Variants of an antibody against a Christensenella transcriptional regulatory protein

Target, the Christensenella transcriptional regulatory protein: MGGWVPAIKRRKDGTFMRIMVDNLAVDIDNRTVRRGDEDIRLTAKEYEVLKYLALHKDKIVSRAELLEHVWDCDYDCFSNVVDVYIRFLRAKIDDGHQKKLIKTFRKQGYSLTA

Starting antibody Fv, numbered sequentially along each chain: VH: QVQLQESGPGLVKPSETLSLTCTVSGFTYEYPFDHWVRQAPGKGLEWLGVIFDGESTYYNTPFTSRLTISVDTSKNQFSLKLSSVTAADTAVYYCARMEQRAFAHWGQGTLVTVSS VL: EIVLTQSPDFQSVTPKEKVTITCRASQSVDDWLHWYQQKPDQSPKLLIKHATTLESGIPSRFSGSGSGTDFTLTINSLEAEDAATYYCQQTENLPLTFGQGTKLEIK

Folding the sequences together gives this model.
């Protein structure tokens, strides 16, 4: 069975405790991030980008969608700010690891996926 | 050890384009964040923008219409062009490389004077 | 845009004294705040990264403290060579910003 295994744990009230992508753990309740045994310190904006990708794990999230949900810009922000924060996240999460979890889909956006 | 050095003309006429190049030598890593910073005489440091992933850029708001940062990976160089310059653009221009979000490496700076 | 306000703008100091420079951010930058030293006619040099971490090769008389919005650079026993302008910088959010600078001179 190569199907999806639930990596999202919920409390009894239906809220998420954490989201798993391979060995990456995003704990929404505590706003903490680990990859394997490594605690990863993110800026507020980096965390919000990662959280949004994790909530939509295995799906492609467009730059426009990230900009709209993470940045309070009223449409006057450039979409390339998203690209900067994706690179910041890759430096902390993917660099130094063989399995890269943040994927680029040209002209479509980004995904957090194993 | 990473070293950066700015080069380009020291004098530019008003309304023309200021053009500078930063040459990077020594150890390099795969996907650097490279920045331009300037300092008007007697004033503080002003961040201009960043280039990363070989061609992706983000510019400080006052410069979005006039600034272009580019890279030539075959020469280990990145460049700055600032169009339509005025006397307010007279400054020492620095290139810098970010490590762990801090500017760990700076060029020695080059003064550009905008004058008729 | 996150504004960094340094205090004081200028201080004339005697060697061997303790010097304290503050940086206040207009909103939290957590510990993504860095300190640079700039001597006359030189480029800035990184002293302290991530609010408190001393950069390699920087003398131990320099130290940094704080998190969130209030930060301090301390020089415990000033040396004559420490006459310079000091800048804080935040990298929590874009655009990246610097404080206005604090100039230290030797009496």

All structures and changes in binding described here were predicted, not measured.

1. With heavy Y58→H and light N93→E, predicted affinity for the target decreased. Heavy Y58, in CDR-H2, had rested against target N80, V81 and V84, while light N93, in CDR-L3, had hydrogen-bonded to target Y85. The variant could not be placed reliably on the target. A smaller, more polar histidine may have covered the valines poorly, but either edit could have been responsible. The start remained the working design.

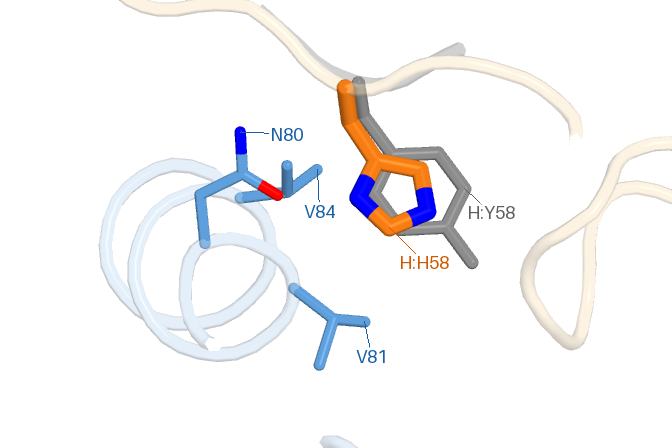
Heavy Y58→H beside target N80, V81 and V84, with the old side chain in gray, the new one in orange and target residues in blue. These views use one predicted model apiece and draw its polar contacts as dashes; the text follows the consensus of the predictions, so the two can differ.

2. In the variant with heavy F33→Y and light D30→N, the modelled hold on the target was far weaker. Heavy F33, in CDR-H1, had lain against target R87 and F88, whereas light D30, in CDR-L1, had no lasting contact. Burying tyrosine's added hydroxyl may have been costly, although there was no dependable pose to support this, and the light edit could also have mattered. Both edits were dropped.

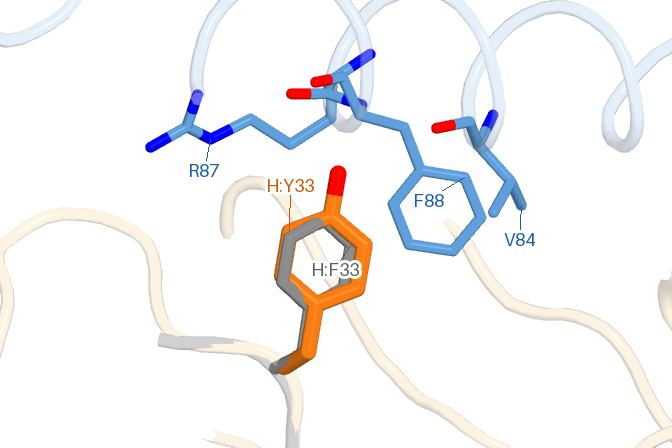
Heavy F33→Y near target V84, R87 and F88, with the variant laid onto the earlier design's pose.

3. Here light D31→T and light N93→D raised predicted binding. In CDR-L1, position 31 exchanged a salt bridge with target R41 for a hydrogen bond. Light D93 preserved the hydrogen bond to target Y85 and added a salt bridge to target K45. Aspartate has nearly the shape of asparagine, so it plausibly supplied a useful charge without disturbing the fit, though neither edit was tested alone. Both entered the working design.

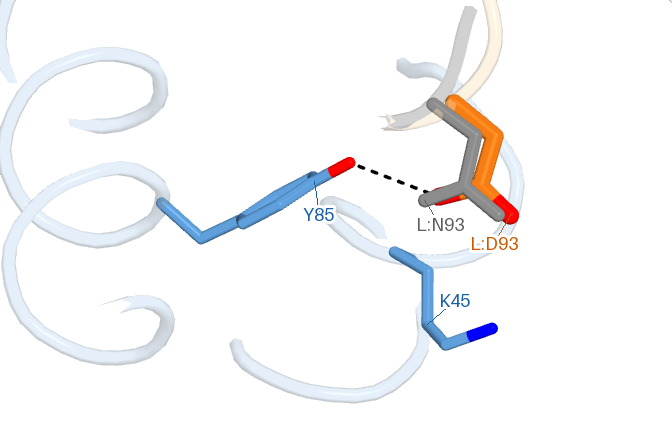
Light N93→D beside target K45 and Y85.

4. With light L94→I, affinity was expected to stay about the same. This CDR-L3 leucine had sat against target V84 and Y85, with a backbone hydrogen bond to Y85. Isoleucine retained these contacts and also reached target V81. Either hydrophobic side chain seemed adequate for the patch, and the working design kept leucine.

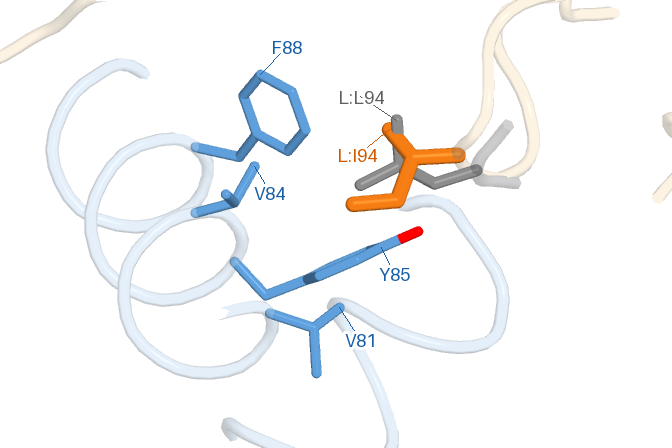
Light L94→I among target V81, V84, Y85 and F88.

5. In the variant with light V29→L and light D93→N, the computed hold was much weaker, and no trustworthy pose emerged. Restoring asparagine removed the charge that had paired with target K45. Light V29 had no stable target contact, but a larger leucine might have distorted CDR-L1. Since the start had accommodated N93, the lost charge may not have been the whole explanation. Neither edit was kept.

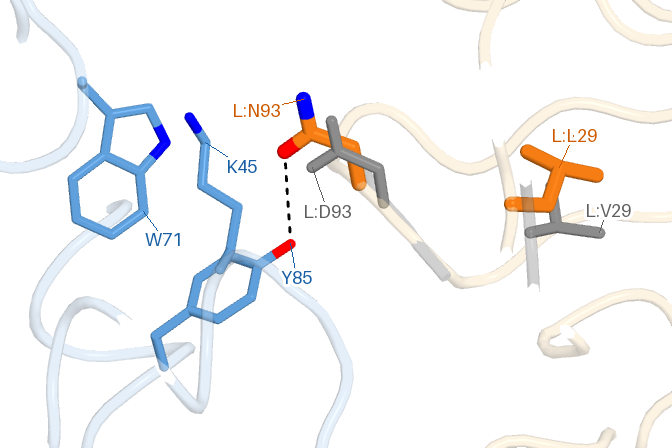
Light D93→N and light V29→L, shown with target K45, W71 and Y85.

6. Here heavy R101→N kept predicted binding roughly steady. This CDR-H3 arginine had formed a salt bridge with target E46 and leaned on target F88, but its positive charge lay close to that of target K92. Asparagine gave up those contacts and hydrogen-bonded to K92. Lost attraction and relieved repulsion may have cancelled out, and the working design was unchanged.

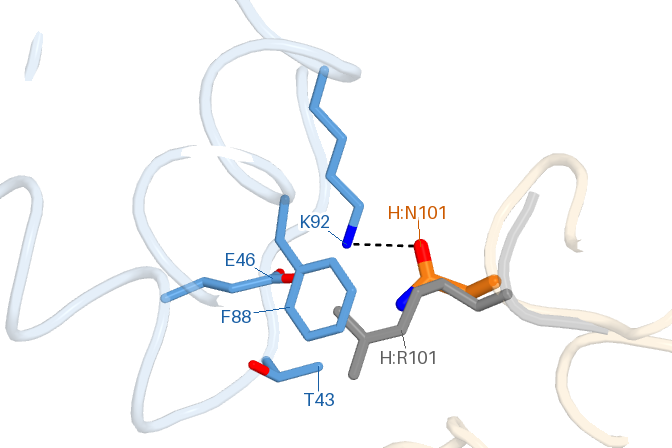
Heavy R101→N near target T43, E46, F88 and K92.

7. With heavy D53→G and light T31→H, predicted affinity fell sharply. Heavy D53, in CDR-H2, had touched target R87 and formed a salt bridge with it, and light T31 had hydrogen-bonded to target R41. Glycine could not replace the charge, and histidine may have fitted poorly beside R41. The new pose was too uncertain to distinguish these explanations, and both edits were discarded.

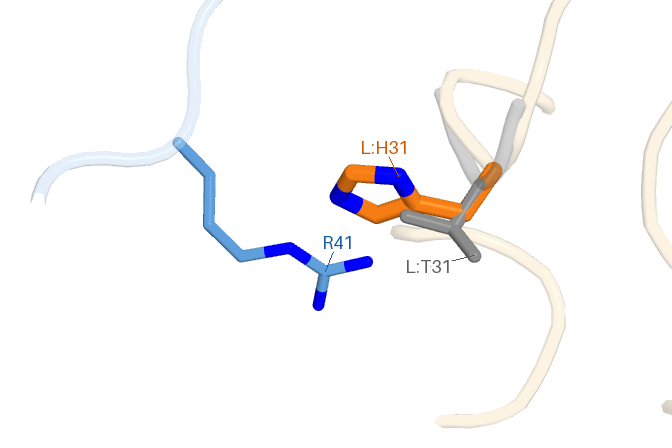
Light T31→H beside target R41.

8. In the heavy F33→G variant, the modelled hold was essentially unchanged. Removing the ring ended this position's contacts with target R87 and F88. Heavy F52 gained target F88 while losing D83, and packing also lapsed between heavy D53 and target R87 and between heavy Y58 and target V84. The ring thus appeared dispensable, perhaps because F52 partly compensated. The edit was not carried forward.

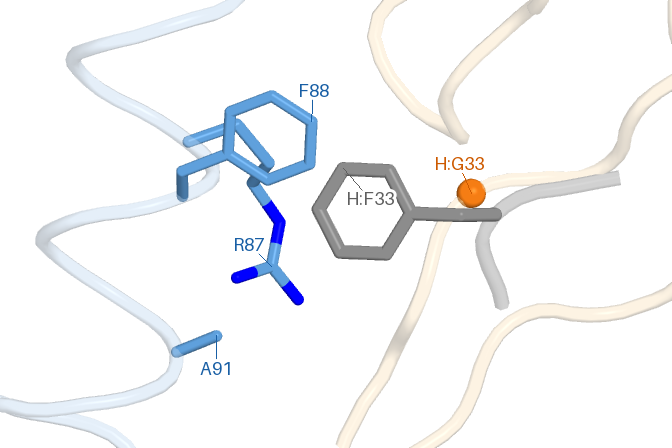
Heavy F33→G near target R87, F88 and A91.

9. Here heavy R101→M strengthened computed binding. Methionine lost the salt bridge to target E46, but stayed against target F88 and also nestled against K92, without repelling it. Asparagine had likewise removed the charge, yet had lost F88 and brought no gain. The comparison suggested that this site favored a neutral side chain long enough to cover the aromatic ring and lysine's hydrocarbon stem. M101 joined the working design.

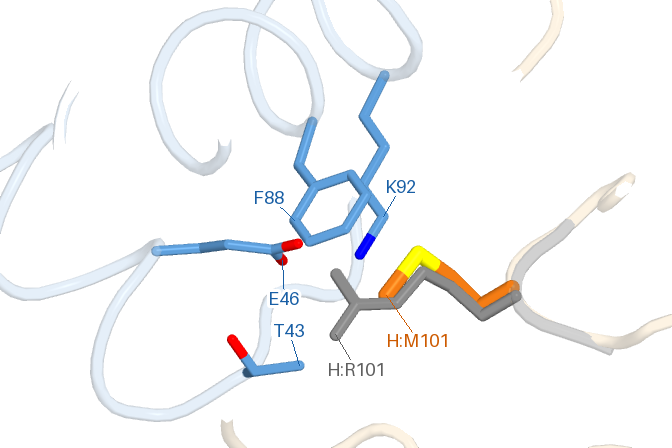
Heavy R101→M near target T43, E46, F88 and K92.

10. With heavy F33→M and heavy T57→S, predicted affinity increased. In the working design, F33 had touched target R87, F88 and A91, and methionine retained R87 and F88. In CDR-H2, S57 preserved the backbone hydrogen bond to target N80. Elsewhere, heavy E30 gained contact with target D95, a hydrogen bond to the G96 backbone and a salt bridge to K100. Flexible methionine may have let CDR-H1 settle differently, but the credit could not be divided between the edits. Both were kept.

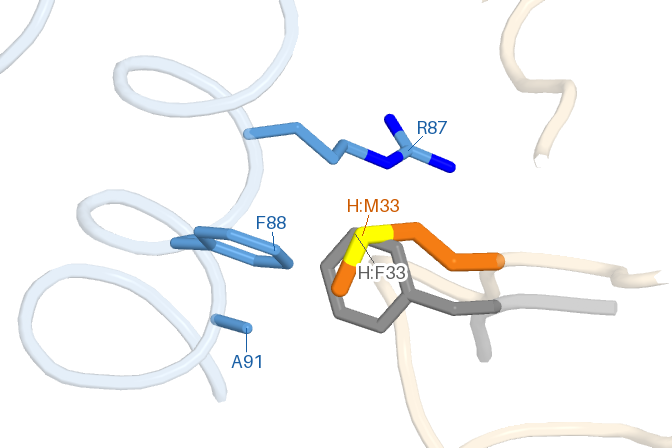
Heavy F33→M beside target R87, F88 and A91.

11. In the heavy Q100→D variant, the predicted hold stayed much as before. Neither side chain at this CDR-H3 position consistently reached the target. Heavy S56 gained packing and a hydrogen bond with target D83, while light H50 lost touch with target R41. These indirect shifts apparently made little net difference, and the working design retained Q100.

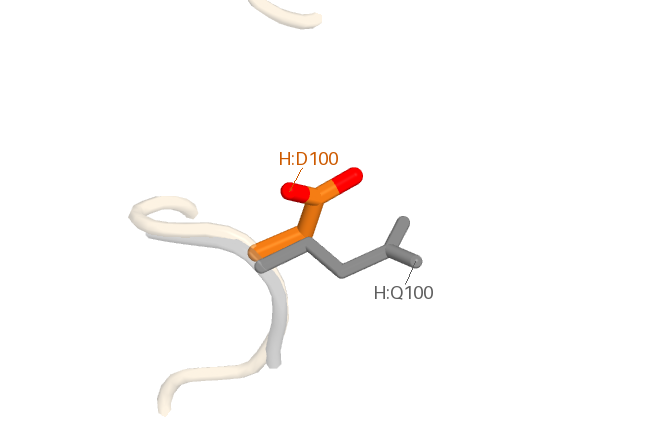
Heavy Q100→D, with no target residue close enough to be drawn.

12. Here light T91→Y left modelled binding about level. The CDR-L3 threonine had only grazed target T43. The larger tyrosine made fuller contact with it, but light H50 again parted from target R41, possibly offsetting the gain. The edit was not adopted.

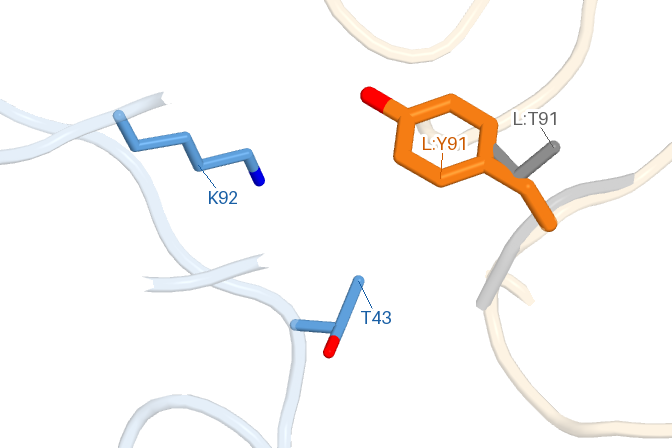
Light T91→Y near target T43 and K92.

13. With heavy E30→V and light W32→L, affinity was predicted to drop steeply. Heavy E30 had engaged target D95, G96 and K100, despite sharing D95's negative charge. Light W32, in CDR-L1, had spread across target R41, L42, T43 and K92. No reliable pose was obtained, but valine could not form the K100 salt bridge, and leucine offered much less surface than tryptophan. Either loss could have mattered, and the working design stood.

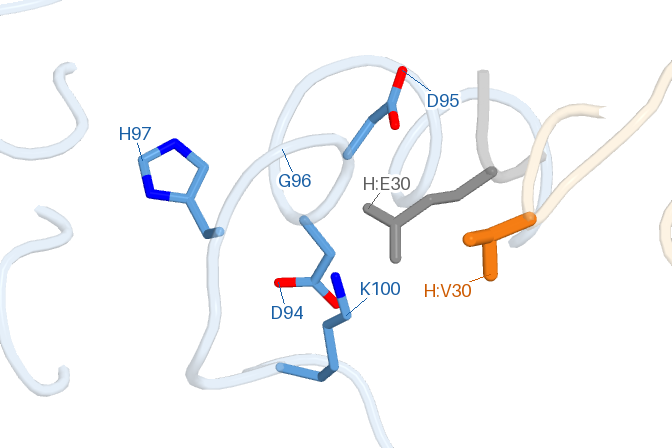
Heavy E30→V near target D94, D95, G96, H97 and K100, with the variant laid onto the earlier design's pose.

14. In the variant with heavy E30→R and light W32→Q, the computed hold was weaker. Arginine might have paired with target D95, but made no persistent contact, perhaps because target K100 repelled it. Glutamine retained only target T43 from tryptophan's broad footprint. Heavy Y31 also lost target R90, A91 and D94, although it gained a backbone hydrogen bond to R87, and heavy Y58 gained target N80. The edits' separate effects remained unknown, and neither was kept.

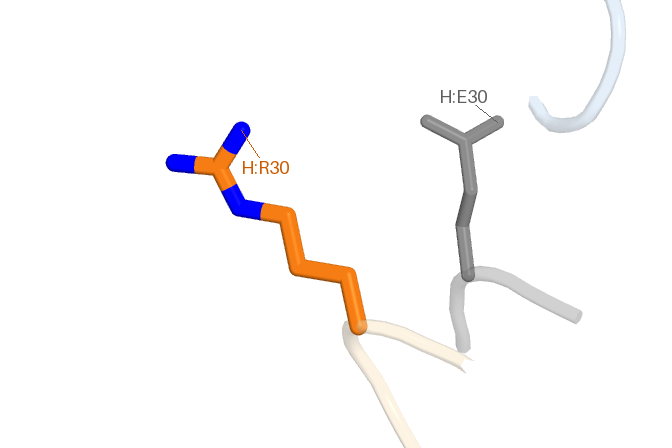
Heavy E30→R, with the old binder laid onto the new pose and no target residue close enough to be drawn.

15. Here heavy F52→R and light E92→N greatly lowered predicted binding. Heavy F52, in CDR-H2, had covered target D83, V84 and R87, whereas arginine met only R87, another positive residue. Light E92, in CDR-L3, had rested on target T43 and hydrogen-bonded to the A44 backbone, whereas asparagine merely brushed T43 and Y85. Neighboring light D93 also lost its bonds to target K45 and Y85. Losses on both chains probably contributed, and the edits were rejected.

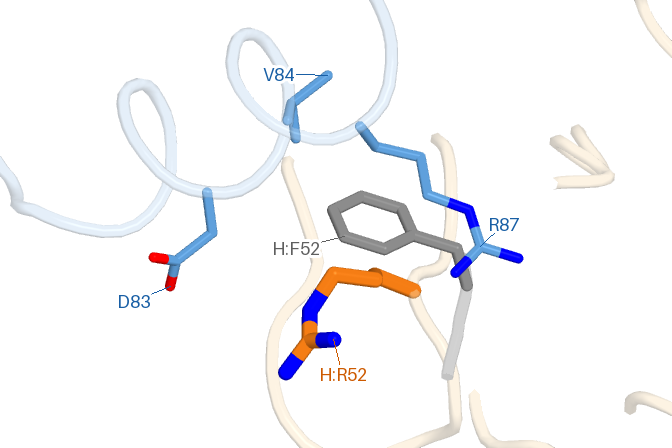
Heavy F52→R beside target D83, V84 and R87.

The best overall was design 10, which carried heavy F33→M, T57→S and R101→M with light D31→T and N93→D. It was predicted to bind far better than the start, and its interface was modelled with confidence.

Final sequence: VH: QVQLQESGPGLVKPSETLSLTCTVSGFTYEYPMDHWVRQAPGKGLEWLGVIFDGESSYYNTPFTSRLTISVDTSKNQFSLKLSSVTAADTAVYYCARMEQMAFAHWGQGTLVTVSS VL: EIVLTQSPDFQSVTPKEKVTITCRASQSVDTWLHWYQQKPDQSPKLLIKHATTLESGIPSRFSGSGSGTDFTLTINSLEAEDAATYYCQQTEDLPLTFGQGTKLEIK

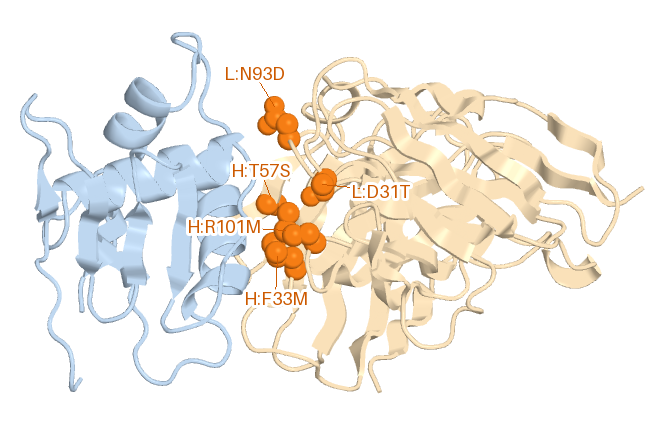
The whole final complex, with the target in pale blue, the binder in pale orange and side chains that differ from the start as orange spheres.

Against this target, the predictions favored hydrophobic cover over target V81, V84, Y85 and F88, supplied by aromatic heavy F52 and Y58, leucine or isoleucine at light 94, and methionine at heavy 101. That methionine was the only improvement isolated by a single edit. Heavy 33 did not need a ring, and did best as methionine alongside heavy S57. Broad aromatic side chains extended the interface, with light W32 over target R41 to T43 and K92, and heavy Y31 over target R87, R90, A91, D94 and D95.

Around this patch, the predictions favored acids facing the target's basic residues: light D93 at K45, heavy D53 at R87 and heavy E30 at K100. A neutral hydrogen bond from light T31 sufficed at target R41, and light E92 reached the backbone of target A44. The models argued against a positive charge beside target K92 and, less certainly because the edits came in pairs, against tyrosine at heavy 33, lengthening light D93 to glutamate, removing those acids, or replacing heavy F52, heavy Y58 or light W32 with smaller or more polar side chains.